# Fitting a nanobody to a response regulator domain

A binder at this site had to cover greasy side chains set among charged and polar ones, on a surface made of helix, strand and loop. Burying nonpolar surface is usually favorable, but polar groups buried along with it need partners to replace the water they lose.

The target was a response regulatory domain-containing protein from Desulfosarcina. All structures and outcomes here were computed, and none came from an experiment.

Target sequence: MTKPYHLLIADKNPHIRNFLKREFTASGYIVHLAETGKELLNITYGPTPLDLLIIDPDFPDADESYLTKKLQNRMPQLPVVLHTLNTELDTGFPPLRVAQLIEKDGSSVENLKQAVAKMLAALVP

Starting nanobody: QVQLVESGGGLVQAGGSLRLSCAASGFTKPIWLMAWYRQAPGKEREWVAAISLIIDTTKYADSVKGRFTISRDNAKNTVYLQMNSLKPEDTAVYYCYVTSPDGYWGQGTQVTVSA

Predicted structure:
Amino acid sequence: MTKPYHLLIADKNPHIRNFLKREFTASGYIVHLAETGKELLNITYGPTPLDLLIIDPDFPDADESYLTKKLQNRMPQLPVVLHTLNTELDTGFPPLRVAQLIEKDGSSVENLKQAVAKMLAALVP
Amino acid sequence: QVQLVESGGGLVQAGGSLRLSCAASGFTKPIWLMAWYRQAPGKEREWVAAISLIIDTTKYADSVKGRFTISRDNAKNTVYLQMNSLKPEDTAVYYCYVTSPDGYWGQGTQVTVSA
């Protein structure tokens, strides 16, 4: 029996978090949510098994460079999908395992699902 | 041994064109993303363009949109940056960056655009 993958969705917007949770849970993933930068770091350094991070790094309680440095130091580092209104790949993100930048719009969830599935499949031996 | 080798830099007059290449070798896992960054003297390294091999999408920094084009050759694991309508502000060392899934940097290639 194949164990399900664990996703962390970190986004300050509750509508996006809840929508993505529904979509990825329906696709067979176990979904964890973070609404603040502090919660994101608590979960990633906590005991919860995680396989992939979907993140909008625009959190009011933490700047992007601080979050990036903390995520970089996690062992092991998580594969990352950036899901933002601005799809620029900031200089702070090269230390992370970024595979995909996806611009938020009304149809972006299908691109997210495809990216997550492809990234996780590439990690399987 | 993972290697990233940039080439194609040089001196060019404003309004001219250059094509940068980054040849990737020694990767044992699939490449996820290939990107170009640049660093001008006295400035922070900044992102220029990226191509994701996961969904095969491209993205550009606002400062280069419409002038630069990123592309790749799947058979050779090579990414290209076609730079047109070059400006003196484009003068920088250009770095190739690749994730697979860890990130790797190239050594850089100098681009100099004279007025």

Numbering runs sequentially along each chain, without an antibody scheme. Every replacement was made in the binder and judged against the incumbent, the best design up to that point. The first incumbent was the starting nanobody, which had no reliable modelled pose.

## Trial 1: W32F

W32F, in CDR1, was disfavored by the calculation. It kept an aromatic ring but reduced its size. Neither version docked convincingly, so contacts could not explain the difference.

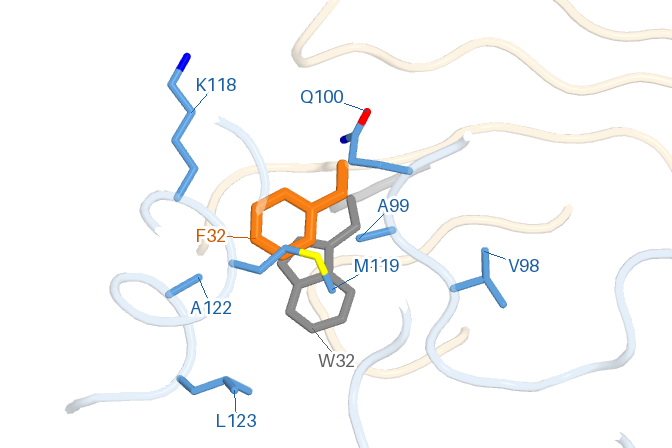
W32F is shown near target Ala99, Met119 and Ala122, with the old side chain gray, the new one orange and target residues blue. Here and below, any dashes link polar atoms that lie close in one sampled model; some don't hold up in repeat predictions, and the text doesn't count them.

## Trial 2: W32F, S52D, I55V, G103Q

Combining W32F with S52D and I55V in CDR2 and G103Q in CDR3 gave a poorer predicted binder. The set added a negative charge and trimmed nonpolar side chains, but again there was no dependable pose to interpret.

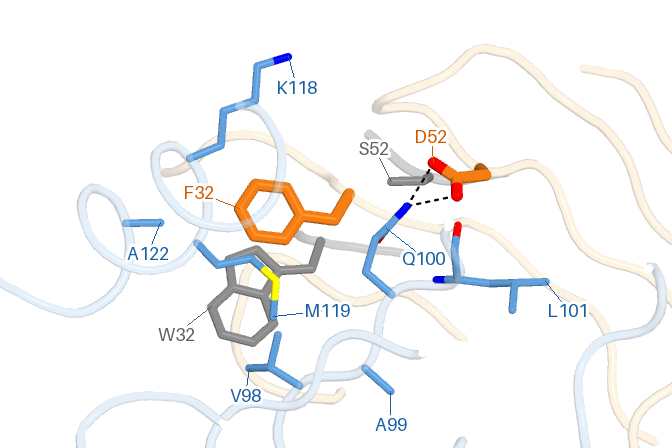
W32F and S52D are shown with target Gln100, Leu101 and Met119.

## Trial 3: I54F, K59S

With I54F and K59S, both in CDR2, the modelled interface improved, and this design became the incumbent. A credible pose emerged. Binder Phe54 lay against target Ala99, Lys118, Met119 and Ala122, and its backbone hydrogen-bonded to Lys118. Binder Ser59 rested on target Leu101.

An aromatic ring plausibly suited this patch, since even lysine offers a nonpolar stem, but neither replacement was tested alone.

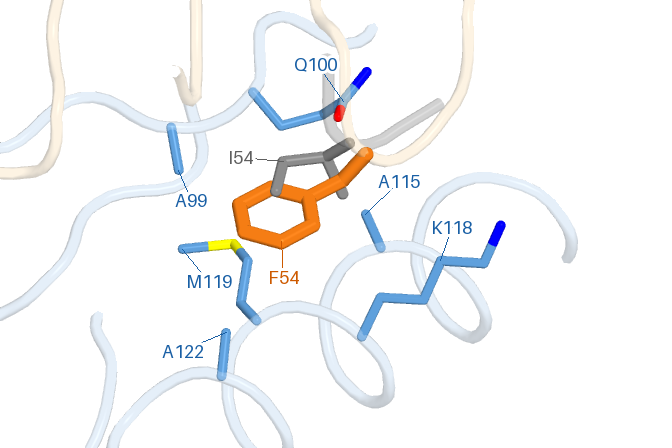
I54F is shown with target Ala99, Lys118, Met119 and Ala122.

## Trial 4: F54I, G103Q

The pair F54I and G103Q was computed to be unfavorable, and the pose became uncertain. It removed the ring from the patch around target Met119 and added a side chain where binder Gly103 had grazed target Pro94. Their effects could not be separated.

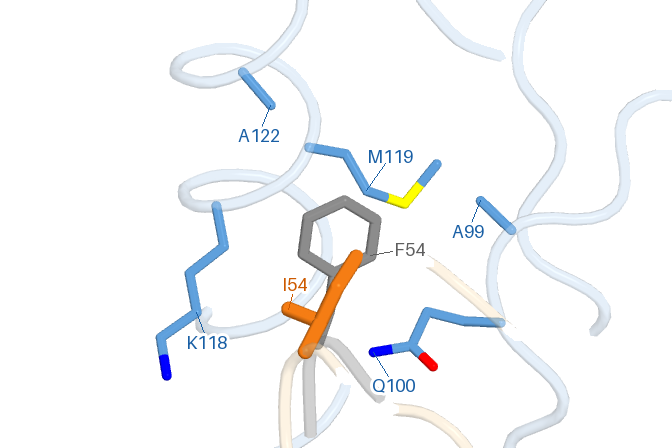
F54I is shown with target Ala99, Lys118 and Met119.

## Trial 5: S59K, T99V

S59K with T99V was predicted to be harmful, leaving no trustworthy pose. Binder Ser59 had touched target Leu101, while binder Thr99, in CDR3, had packed against target Val98 and hydrogen-bonded to its backbone. Valine has threonine's shape without its hydroxyl, so losing that bond may have mattered in this arrangement.

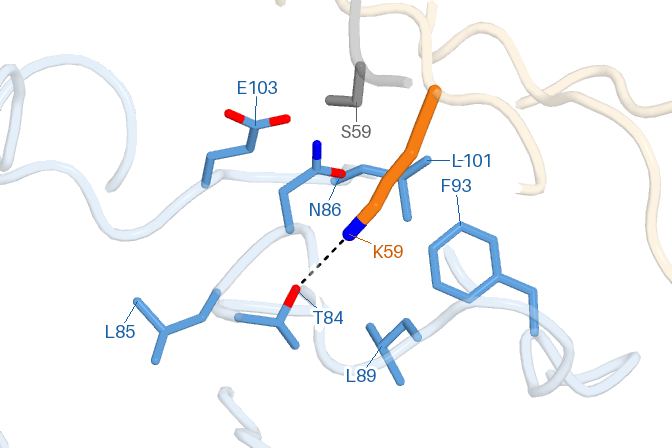
S59K is shown with target Leu89, Phe93 and Leu101.

## Trial 6: L53F, I55Y, T57Y, S59D

The modelled interface deteriorated sharply under L53F, I55Y, T57Y and S59D, and docking became unreliable. Binder Ile55 had packed against target Gln100, Gln114, Ala115 and Lys118. Its backbone and binder Thr57 had both hydrogen-bonded to Gln100, which binder Leu53 brushed. The new rings may have crowded this area, and Asp59 brought charge to a position beside nonpolar target Leu101.

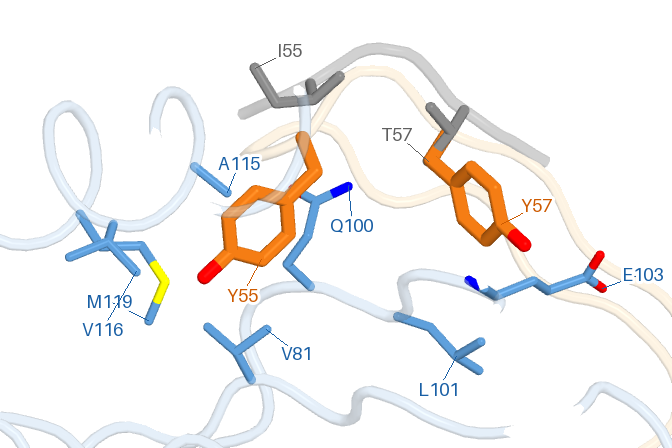
I55Y and T57Y are laid onto the incumbent's pose, near target Gln100, Leu101 and Ala115.

## Trial 7: S52N, I55V, T99V, G103Q

The calculation strongly disfavored S52N, I55V, T99V and G103Q together, and found no convincing pose. Binder Ser52 had hydrogen-bonded to target Gln100 and the backbone of Leu101. Asparagine may have been too large there, while Val55 offered less packing surface and Val99 lacked threonine's hydroxyl.

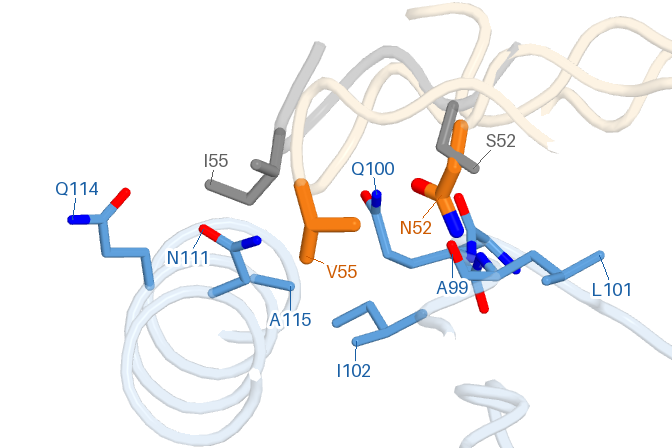
I55V and S52N are laid onto the incumbent's pose, near target Gln100, Leu101 and Gln114.

## Trial 8: S52G, I55V, T57E, T99S

S52G, I55V, T57E and T99S made a poorer predicted binder, with no settled pose. The binder hydroxyls at 52 and 57, both positions that had bonded to target Gln100, were removed, and the side chains at 55 and 99 each lost a carbon. Several modest losses may have added up.

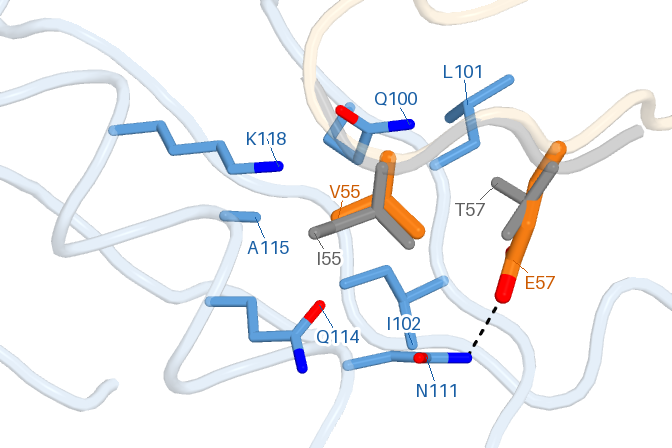
I55V and T57E are shown with target Gln100, Asn111 and Gln114.

## Trial 9: A50I, L53T, F54D, Y97M

A50I, L53T, F54D and Y97M were computed to be highly unfavorable, and no reliable pose remained. Aspartate put a charge where binder Phe54 had covered a largely nonpolar patch. Methionine could not reproduce the hydrogen bonds from binder Tyr97 to the backbone of target Pro94 and Leu96. These seemed likelier causes than the changes at binder Ala50 and Leu53, which had made little contact.

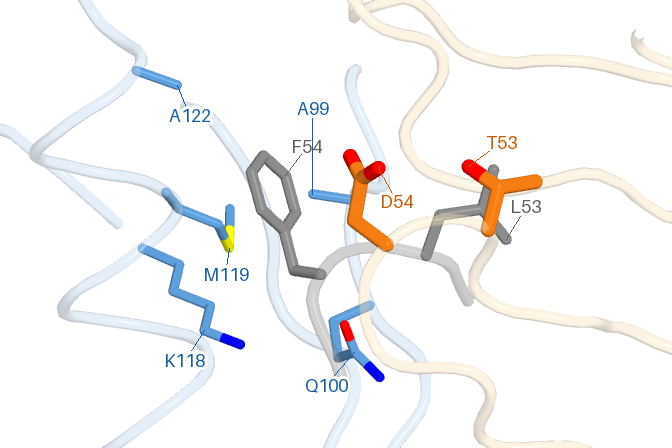
F54D and L53T are laid onto the incumbent's pose, near target Gln100, Lys118 and Met119.

## Trial 10: S52N, L53V, I55V, S59K

The combination of S52N, L53V, I55V and S59K was predicted to be very harmful, and the docking was again uncertain. All had altered CDR2 positions facing target Gln100 or Leu101. S52N and I55V were shared with trial 7, which cast suspicion on them without isolating either.

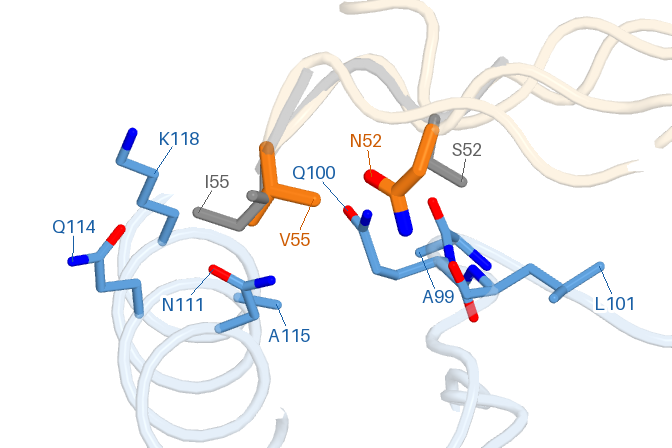
I55V and S52N are laid onto the incumbent's pose, near target Gln100, Leu101 and Ala115.

## Trial 11: S52A, F54I, T99V, G103Q

With S52A, F54I, T99V and G103Q, the modelled interface improved greatly, giving a new incumbent in a shifted pose. Binder Ala52 gave up serine's hydrogen bonds but still packed on target Gln100. Binder Ile54 covered target Ala115, Lys118 and Met119, and binder Val99 moved from target Val98 to Arg97.

Binder Gln103 reached where glycine could not, hydrogen-bonding to target Gln77 and the Pro95 backbone and lying against Leu96 and Arg97. In CDR1, Trp32 left target Arg97 and gained Met119 and Ala122, while Pro30 also met Ala122.

F54I and G103Q had been disfavored in trial 4, so adding S52A and T99V reversed the prediction. Shedding their hydroxyls may have let the binder settle differently, which would make a replacement's value depend on its neighbors.

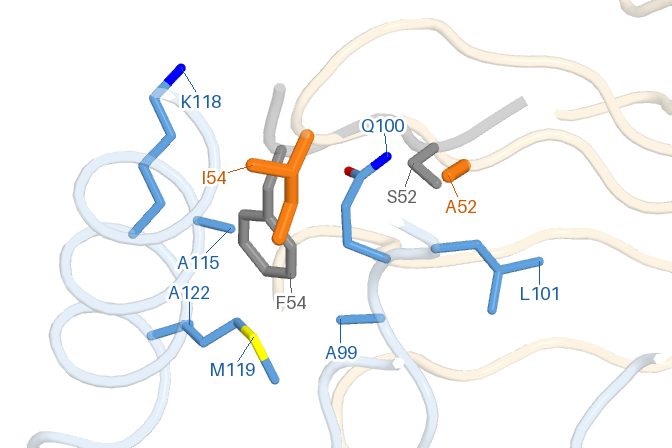
F54I and S52A are shown with target Gln100, Ala115, Lys118 and Met119.

## Trial 12: V99L

V99L was favored by the calculation and was carried forward. Valine had packed only against target Arg97, whereas leucine also reached Val98 and Ala99. Its longer side chain probably covered this stretch of loop more completely. A contact between binder Asp62 and the like-charged target Asp90 also dropped away.

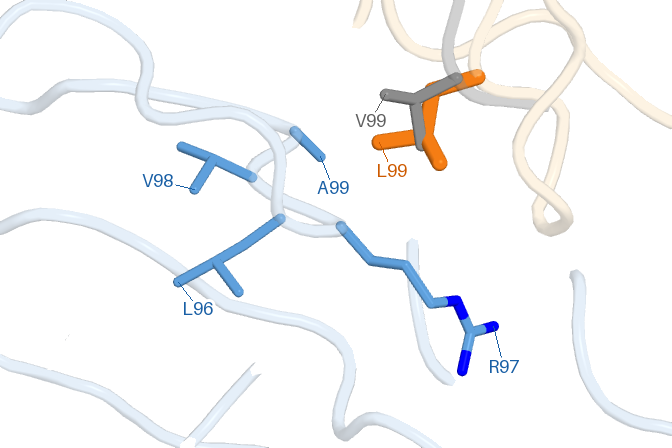
V99L is shown with target Arg97, Val98 and Ala99.

## Trial 13: P30T, L99I, P101L, D102G

P30T, L99I, P101L and D102G produced a much poorer predicted binder that no longer docked reliably. Binder Pro30 had rested on target Ala122. Binder Pro101 had packed on target Ala122 and Leu123, with a backbone hydrogen bond to Arg97, which binder Asp102 only skimmed. Removing prolines and adding glycine may have loosened the loops, while isoleucine changed the branching at 99.

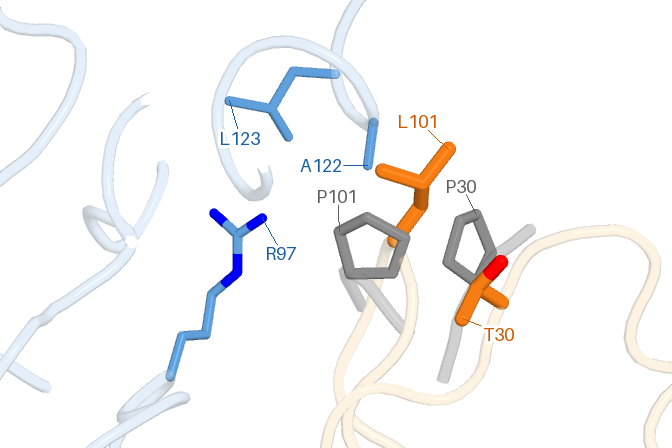
P101L and P30T are laid onto the incumbent's pose, near target Arg97, Ala122 and Leu123.

## Trial 14: I55N, P101F

Under I55N and P101F the modelled interface deteriorated badly, and the pose became doubtful. Asparagine replaced the hydrocarbon that binder Ile55 had pressed against target Gln100, Asn111 and Gln114. Phenylalanine replaced a compact, rigid ring beside target Ala122 and Leu123. Lost packing or crowding could each have been responsible.

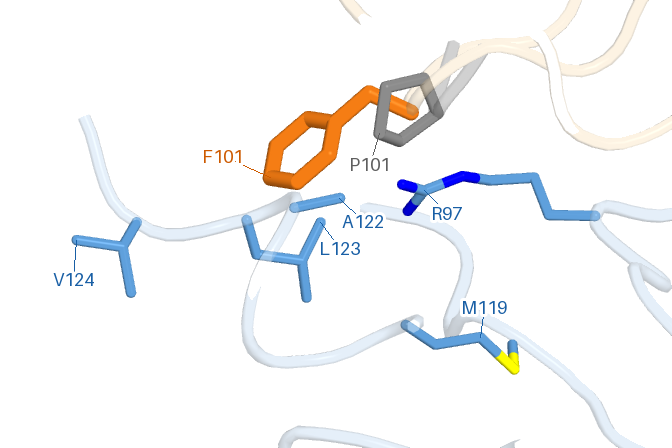
P101F is laid onto the incumbent's pose, near target Arg97, Ala122 and Leu123.

## Trial 15: W32I, A52Y, I54Q, L99Y

W32I, A52Y, I54Q and L99Y were heavily disfavored by the calculation and yielded no credible pose. Binder Trp32 had spanned target Pro79, Ala99, Met119, Ala122 and Leu123, a reach isoleucine was unlikely to match. Gln54 made a nonpolar contact polar, and the tyrosines added bulk where alanine and leucine had fitted.

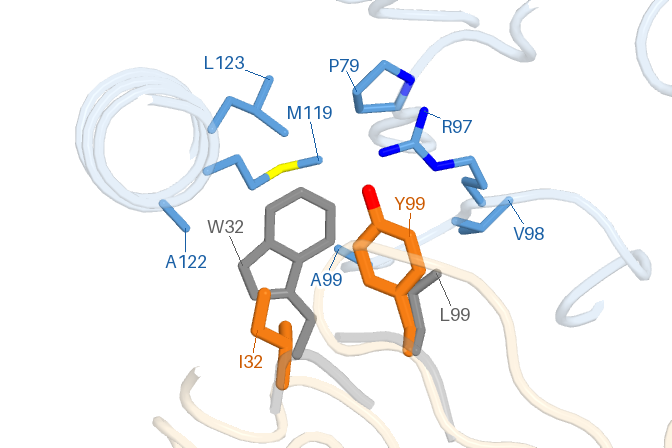
L99Y and W32I are laid onto the incumbent's pose, near target Arg97, Ala99 and Met119.

## Trial 16: W32F, I55V

W32F with I55V was computed to be very unfavorable, although a pose survived. Binder Phe32 kept target Ala99, Met119 and Ala122 and gained Lys118, but lost Pro79 and Leu123. Binder Val55 kept its backbone bond to target Gln100 but lost Gln114.

Binder Pro30 also left target Ala122, and framework Tyr37 lost its bonds to the backbone of target Phe93 and Pro94. New contacts from binder Lys29 and Ile54 apparently did not compensate.

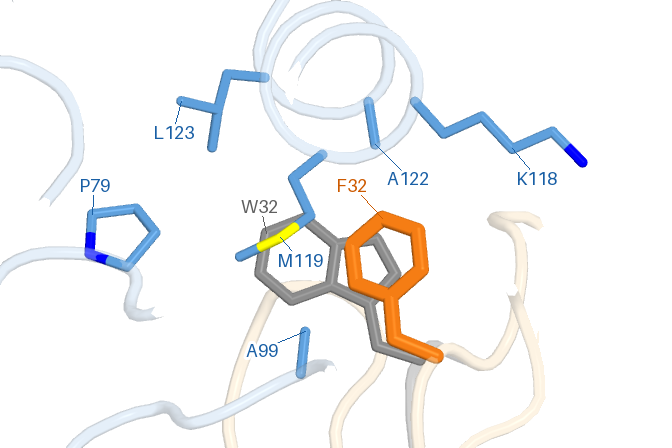
W32F is shown with target Pro79, Ala99, Met119 and Leu123.

## Trial 17: A50I

On its own, A50I gave a poorer predicted binder. Alanine at this CDR2 position had packed on target Phe93, whereas isoleucine met Leu101. Binder Leu33 traded target Phe93 for Ala99, and binder Tyr37 lost its bonds to the backbone of target Phe93 and Pro94. The added bulk probably disturbed the fit of that target loop.

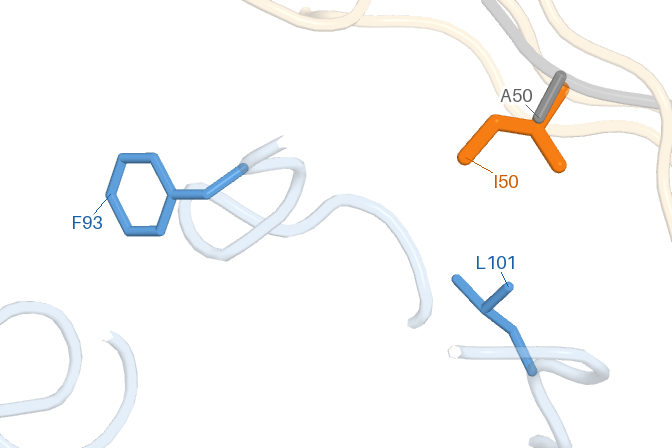
A50I is shown with target Phe93 and Leu101.

## Trial 18: W32Y

W32Y alone was predicted to be severely harmful and left the pose undetermined. Tyrosine offered a smaller ring system and brought a hydroxyl to the nonpolar patch around target Pro79, Met119 and Leu123. Together with the phenylalanine and isoleucine variants, this suggested that tryptophan's breadth mattered.

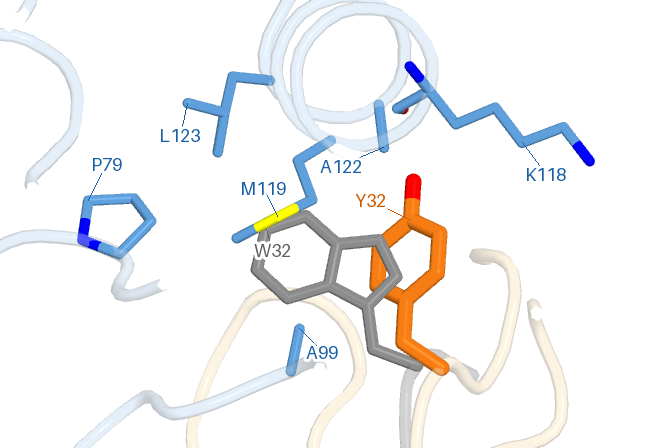
W32Y is laid onto the incumbent's pose, near target Pro79, Met119 and Leu123.

## Trial 19: S59K

S59K was predicted to be helpful and was kept. Binder Ser59 had lightly touched target Leu89 and Phe93, and lysine just as lightly touched Thr87 and Leu101. These faint contacts did not explain the gain. The same replacement had been disfavored in trials 5 and 10, but in other company and before the pose shifted.

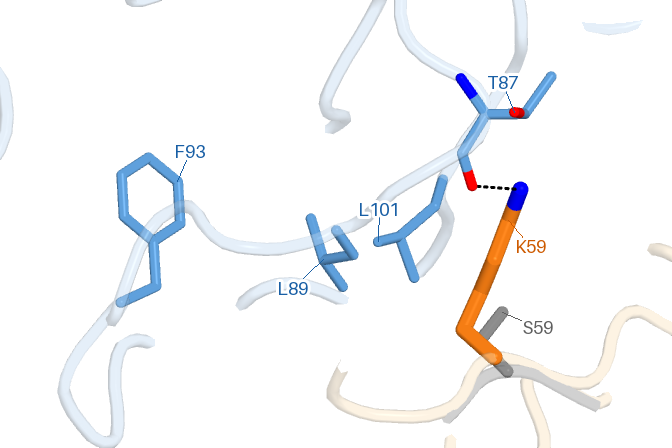
S59K is shown with target Thr87, Leu89, Phe93 and Leu101.

## The resulting design

The design from trial 19 was the best overall, a far better predicted binder than the start, with a confidently modelled interface. Positions 54 and 59 had returned to their original residues, leaving S52A, T99L and G103Q as the net replacements.

Final nanobody: QVQLVESGGGLVQAGGSLRLSCAASGFTKPIWLMAWYRQAPGKEREWVAAIALIIDTTKYADSVKGRFTISRDNAKNTVYLQMNSLKPEDTAVYYCYVLSPDQYWGQGTQVTVSA

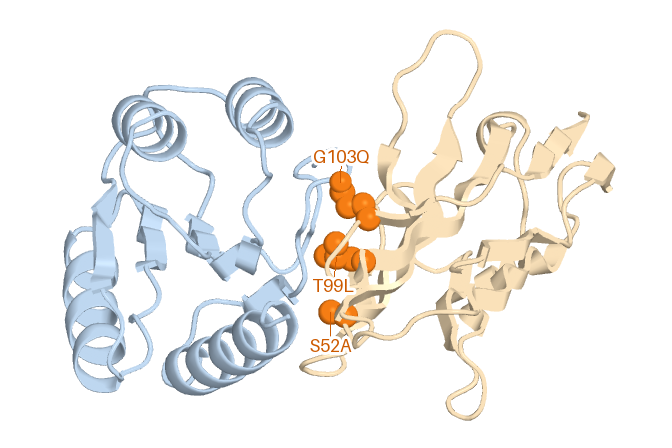
The final complex is shown with the target pale blue, the binder pale orange and side chains that differ from the start as orange spheres.

## What this target wants from a binder

The predictions favored broad nonpolar coverage around target Met119, Ala122 and Leu123. Binder Trp32 supplied a wide ring, supported by compact Pro30 and Pro101 and by Ile54, which reached target Ala115 and Lys118.

Around target Gln100, they favored small Ala52, a full-sized Ile55 and hydrogen bonds from Thr57 and the Ile55 backbone. Along the target loop from Pro95 to Ala99, leucine was preferred to valine at binder position 99. Binder Tyr97 and Gln103 bonded to the target Leu96 backbone, while framework Tyr37 and Trp105 packed on target Pro95. Lysine was preferred to serine at binder position 59, for unclear reasons.

The clearest things to avoid were tyrosine at binder position 32 and isoleucine at 50, each disfavored alone. Replacing the prolines, shrinking Ile55, making 54 or 55 polar and adding bulk to CDR2 near target Gln100 were also disfavored, though only in combinations.